Side-chain changes in a nanobody against Rap guanine nucleotide exchange factor 6

The target was Rap guanine nucleotide exchange factor 6 from Protostomia, possibly a single domain of it: MARASERHFLHCLKKHIPQRTADDLDIIYAYLRGLEALSSLREPALRAICKNVRYEFHDANDILYCRGEISSCWYILLTGSVFIDGSMFLPRSSFGKRTAGCARRPNECLILEPSEMIVVSL

The starting nanobody, numbered sequentially rather than by an antibody scheme, was: QVQLVESGGGLVQAGGSLRLSCAASGFVSKILFMGWYRQAPGKQRELVAAIESSGKIAYADFVEGRFTISRGNAKNTVYLQMNSLSVEDTAVYYCATVLEDLGGEYGIYWGQGTQVTVSS

In silico complex, binder last:
Amino acid sequence: MARASERHFLHCLKKHIPQRTADDLDIIYAYLRGLEALSSLREPALRAICKNVRYEFHDANDILYCRGEISSCWYILLTGSVFIDGSMFLPRSSFGKRTAGCARRPNECLILEPSEMIVVSL
Amino acid sequence: QVQLVESGGGLVQAGGSLRLSCAASGFVSKILFMGWYRQAPGKQRELVAAIESSGKIAYADFVEGRFTISRGNAKNTVYLQMNSLSVEDTAVYYCATVLEDLGGEYGIYWGQGTQVTVSS
């Protein structure tokens, strides 16, 4: 059940953003609402995220972003693992959010194994 | 060149236990992380358990309290105690480490793997 629901969510998420239907957005919303990383958001904010949220896949040893890069998005890990500033991040955790007053990445992000993630634009 | 040597794999019946060991050598920089990944046929390699240099431990959800990772005195050796094994745990288990290179970039390095086979 969880795997079939996740497959449906991923299908909708991987569509080109302009091609997402109202049904696609409902499926994305239903999945994102269950994530702890987004649990503090009220429904209008979460629905706004659903309109532009995207999927990325990265291979082991990829550098997702470098120290000093402009931060334009943050991430929720779906599968795999990443390493940032001495700490490992596992599925369902979030990373890469800006801190107040800091527009640049303070640390690089190493992809430890083949990883899939949700990308939330600022 | 960093070398990771795994041992302790083998054949075990369901419900049984195994203890894996890994030793790292040949590194010139600080070990930032040591851990265990596994890969079953037809599946992607996935995290099992890891210890960061700080001593913080992470386990994959499927471990469900059955496995325990620990670190040796010299901090270049890691162990994985696997209890209550099931057929679904059958895989090649790889030791992994993260090192910072001289240019300040991180890299993950793997051992050759040790086979764990759980029979019903």

All structures and effects on binding described here are computed predictions, presumably sensible estimates, and none was measured.

The first candidate carried E52H in the binder's CDR2, and its predicted affinity fell. Glu52 had rested against target Ser87 and formed a hydrogen bond to the backbone of target Met88. With histidine, the nanobody could not be placed reliably, so there were no new contacts to compare. The shorter, stiffer side chain may have been unable to reproduce that bond.

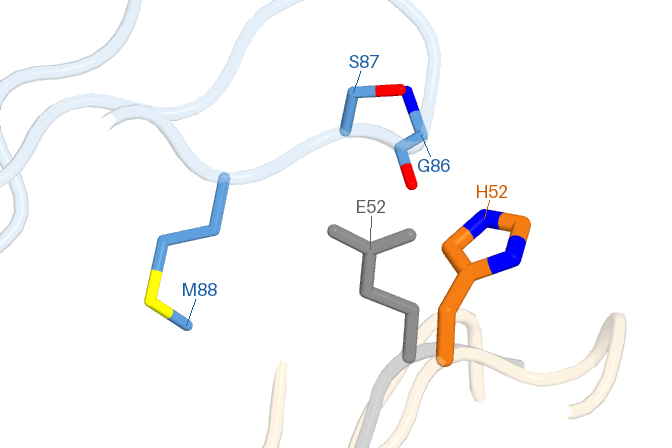
E52H beside target Gly86, Ser87 and Met88, with the old side chain in gray, the new one in orange and target residues in blue. The close-ups each come from a single predicted structure, whose polar contacts are dashed; the text follows the consensus of the predictions, so the two can differ.

Y106W, in CDR3, was disfavored by the calculation. Tyr106 had lain against target Phe83, Glu108 and Leu110, with its backbone hydrogen-bonded to Glu108. The tryptophan candidate gave no dependable arrangement of the complex, which left the bulk of the indole as only a possible cause. The starting sequence remained the working design.

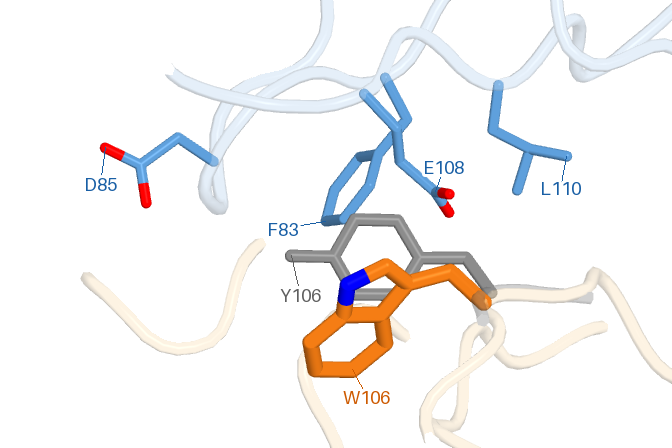
Y106W with target Phe83, Asp85, Glu108 and Leu110.

With A58N in CDR2, the nanobody was predicted to bind better. Ala58 had only grazed target Met88 and Leu90, whereas the longer asparagine settled against both. Filling this space apparently outweighed a loss elsewhere, as binder Tyr106 drew away from target Phe83 and Leu110. This candidate became the working design.

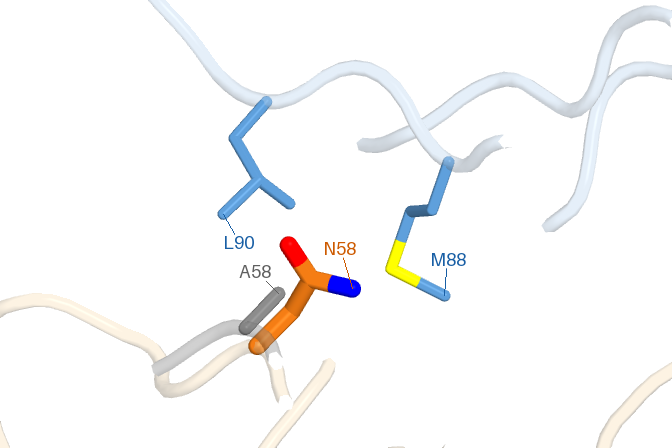
A58N with target Met88 and Leu90.

The predicted effect of E52L was negative. Leucine made nonpolar contact with target Phe83 and Met88, but gave up the contact with Ser87 and the hydrogen bond to the Met88 backbone. Binder Tyr37, in the framework, also lost its hydrogen bond to target Ser81. Added hydrophobic surface seemed a poor exchange for these polar interactions.

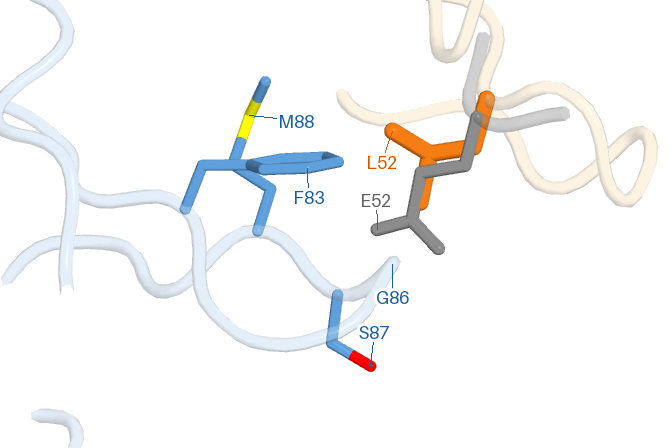
E52L among target Phe83, Gly86, Ser87 and Met88.

The next change was Y106L, and predicted affinity rose. In the working design, Tyr106 had been making only glancing contact with target Glu108 and Leu110, and leucine fitted closely against both. Taken with the tryptophan result, this suggested that a compact aliphatic group suited the site better than a large ring. Leu106 was carried forward alongside Asn58.

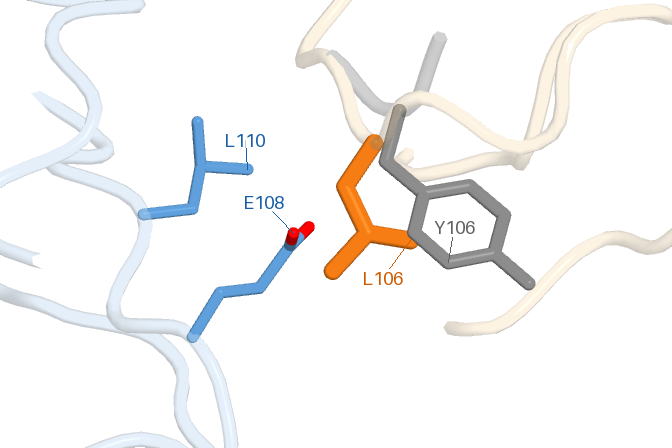
Y106L next to target Glu108 and Leu110.

A candidate with V98I in CDR3 was predicted to bind worse. Val98 had sat against target Phe83 and Leu110, and isoleucine kept these contacts while also reaching target Leu112. The contacts alone did not explain the result, although the extra carbon may have crowded an already filled space.

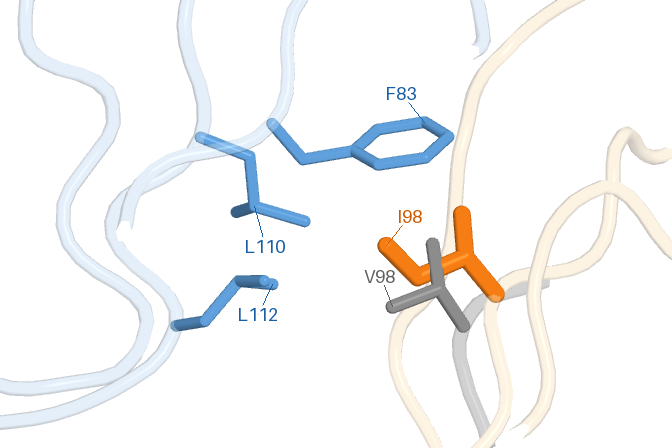
V98I with target Phe83, Leu110 and Leu112.

When I108N was introduced in CDR3, predicted affinity fell sharply. Binder Ile108 had leaned on target Leu112 while its backbone formed a hydrogen bond with target Asn61. Asparagine replaced this arrangement with side-chain hydrogen bonds to Asn61 and to the Leu112 backbone. An amide must shed water to make such bonds, and they probably did not repay the lost hydrophobic contact.

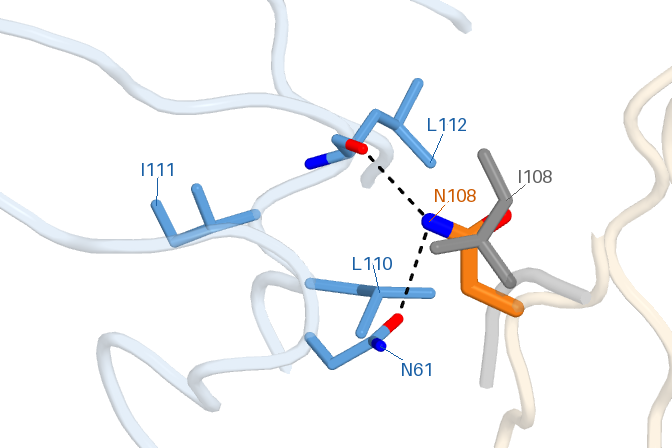
I108N with target Asn61, Leu110, Ile111 and Leu112.

At the same position, I108V was disfavored by the calculation. Valine preserved the backbone hydrogen bond to target Asn61 and lay against that residue, but no longer reached target Leu112. Nonpolar character alone appeared insufficient when the side chain was a carbon shorter.

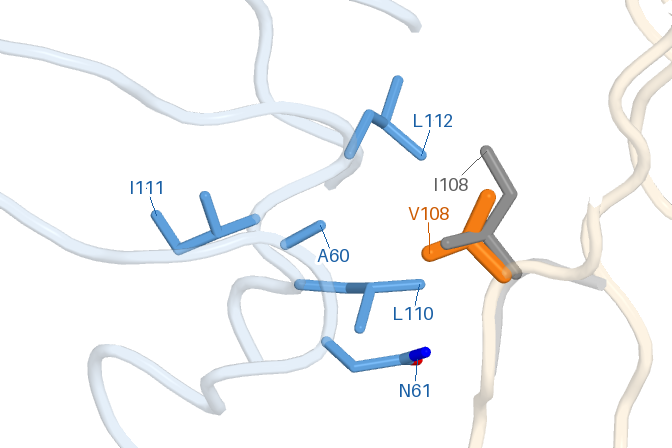
I108V near target Ala60, Asn61, Leu110, Ile111 and Leu112.

I108H had a negative predicted effect. Histidine was long enough to contact target Leu110 and Leu112, and it bonded to target Asn61 through its side chain in place of the backbone. A flat, polar ring was presumably a poorer partner for the leucines than an aliphatic chain. The working design kept Ile108.

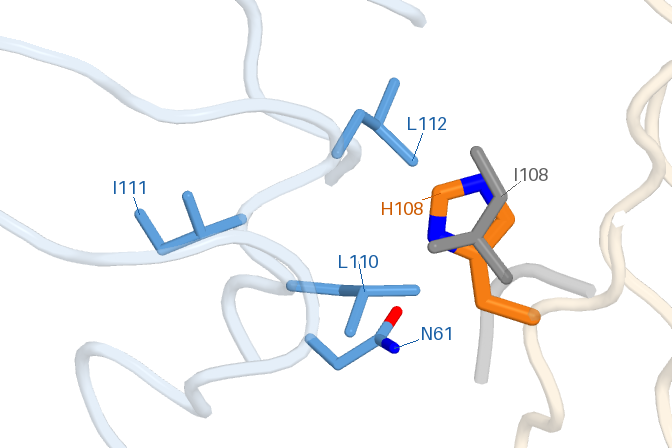
I108H beside target Asn61, Leu110, Ile111 and Leu112.

In CDR1, F33L was favored by the calculation. Phe33 had touched target Phe83, Met88 and Leu112, whereas leucine held on to Phe83 and Met88 only. The gain was not evident from the contacts, though a smaller, more adaptable side chain may have let the neighboring surfaces meet more comfortably. Leu33 joined the working design.

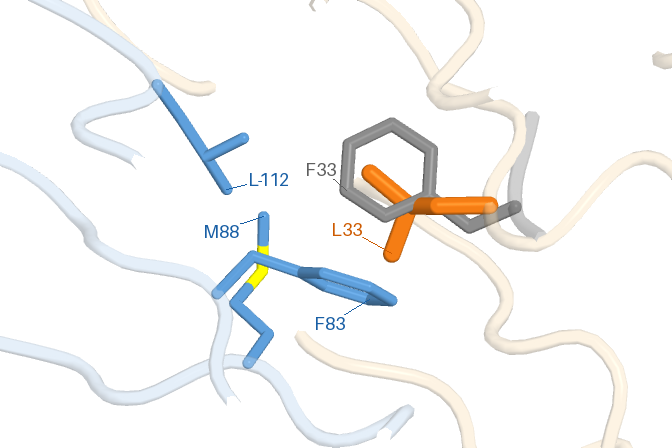
F33L with target Phe83, Met88 and Leu112.

The E52S candidate was predicted to bind far worse. Serine merely brushed target Gly86, and glutamate's contact with Ser87 and bond to the Met88 backbone were gone. The disturbance extended across the interface: binder Gln44 left target Pro114, and the backbones of binder Leu47 and Leu106 lost their hydrogen bonds to target Glu113 and Glu108, respectively. Together with the histidine and leucine results, this implied that glutamate's reach and hydrogen bonding helped to seat the whole nanobody.

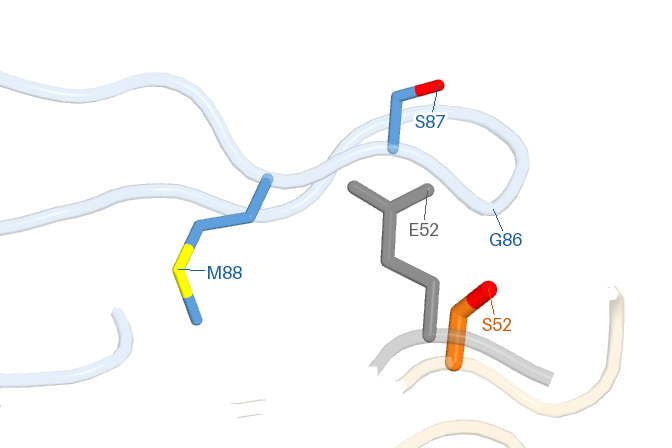
E52S near target Gly86, Ser87 and Met88.

I108L left predicted affinity about the same. Leucine retained the contact with target Leu112 and rested against target Asn61, but the backbone hydrogen bond to Asn61 was absent. Since valine had kept that bond and fared worse, aliphatic contact with Leu112 seemed the more important feature. The change was not adopted.

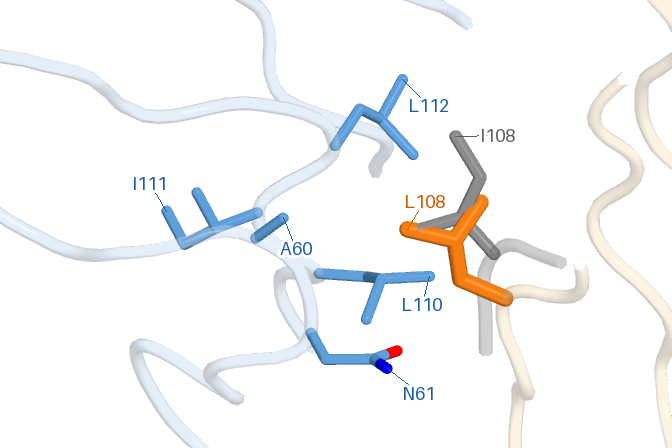
I108L with target Ala60, Asn61, Leu110, Ile111 and Leu112.

V98L was strongly disfavored by the calculation. Leucine met target Phe83 and Leu110 as valine had, but backbone hydrogen bonds were lost farther along CDR3, from binder Leu106 to target Glu108 and from binder Ile108 to target Asn61. The larger side chain probably displaced the loop, a reading consistent with the milder penalty for isoleucine at position 98.

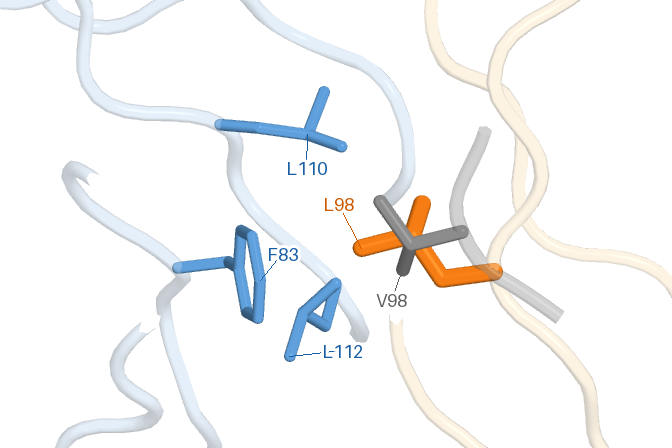
V98L beside target Phe83, Leu110 and Leu112.

For E100R, a charge reversal in CDR3, the predicted effect was positive. Glu100 had made no lasting contact with the target, whereas arginine formed a salt bridge with target Glu108 and may also have relieved repulsion between the acids. This apparently compensated for the loss of binder Leu33's contact with target Met88 and of the hydrogen bond from the binder's Leu106 backbone to target Glu108. Arg100 was taken into the working design.

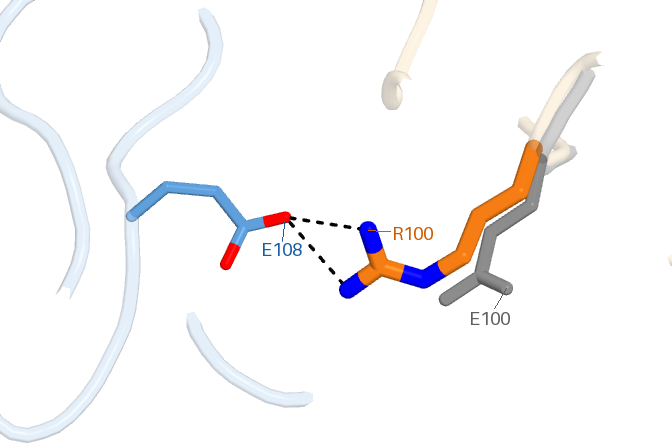
E100R with target Glu108.

With I108T, predicted affinity fell. Threonine maintained the backbone hydrogen bond to target Asn61 but lost the contact with target Leu112. Binder Leu33 now touched Leu112, seemingly without making up the difference. Like valine, threonine was probably too short, and its hydroxyl made it less hydrophobic as well.

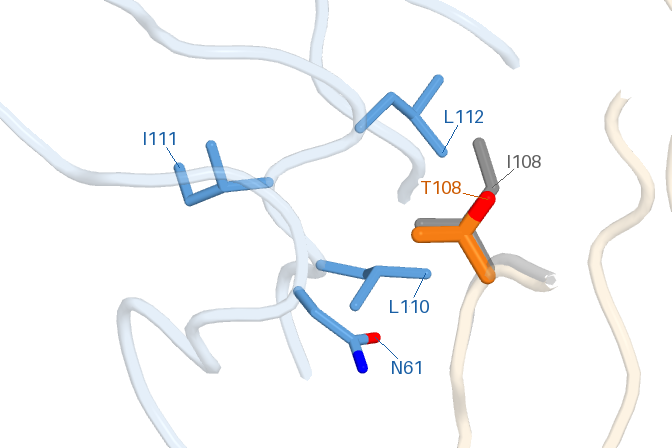
I108T among target Asn61, Leu110, Ile111 and Leu112.

The CDR2 change I57K was essentially neutral in the calculation. Neither isoleucine nor lysine engaged the target in any sustained way, which probably explained why adding a charge mattered so little. Ile57 stayed in the working design.

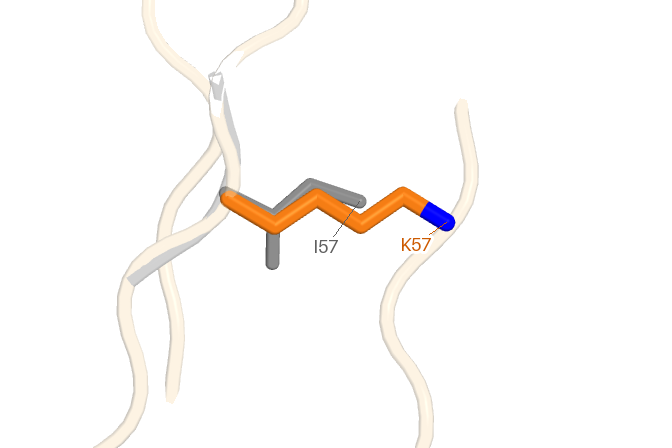
I57K, with no target residue near enough to be drawn.

A candidate bearing G107M in CDR3 was predicted to bind about as well as the working design. Gly107 had only skimmed target Asn61 and Leu110, and methionine made fuller contact with Asn61. Laying a flexible, nonpolar chain against a polar residue presumably offered little, and glycine was retained.

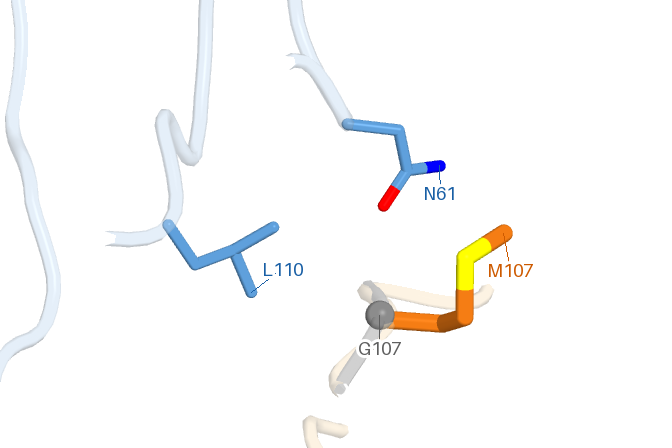
G107M next to target Asn61 and Leu110.

The best design overall combined F33L, A58N, E100R and Y106L. It was predicted to bind far better than the starting nanobody, and its interface was modelled with confidence. Its sequence was: QVQLVESGGGLVQAGGSLRLSCAASGFVSKILLMGWYRQAPGKQRELVAAIESSGKINYADFVEGRFTISRGNAKNTVYLQMNSLSVEDTAVYYCATVLRDLGGELGIYWGQGTQVTVSS

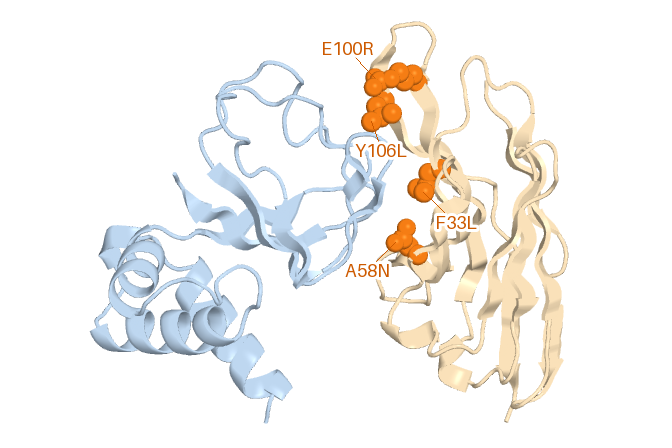
The whole final complex, with the target in pale blue, the binder in pale orange and the side chains that differ from the start as orange spheres.

Against this target, the predictions favored closely fitted aliphatic side chains over the nonpolar surface formed by target Phe83, Leu110 and Leu112. On the binder, that meant leucine rather than an aromatic ring at positions 33 and 106, valine at 98, and isoleucine or leucine at 108 to reach target Leu112. Around this center they favored binder Glu52 for its bond to the target's Met88 backbone, Asn58 to fill the space by target Met88 and Leu90, and Arg100 to pair with target Glu108. Binder Leu32 and Ala50 added contact with target Phe83 and Met88, respectively, while framework residues Tyr37, Gln44 and Leu47 covered target Ser81, Met88, Glu113 and Pro114. These supporting positions were never varied, so their preferences remained unknown.

The predictions argued against enlarging binder position 98, placing a short or polar side chain at 108, or giving up the glutamate at 52. A new contact was not in itself a sign of higher predicted affinity, and the largest predicted losses came where a change traded hydrophobic contact for polar bonds or was accompanied by the loss of backbone hydrogen bonds at several other positions.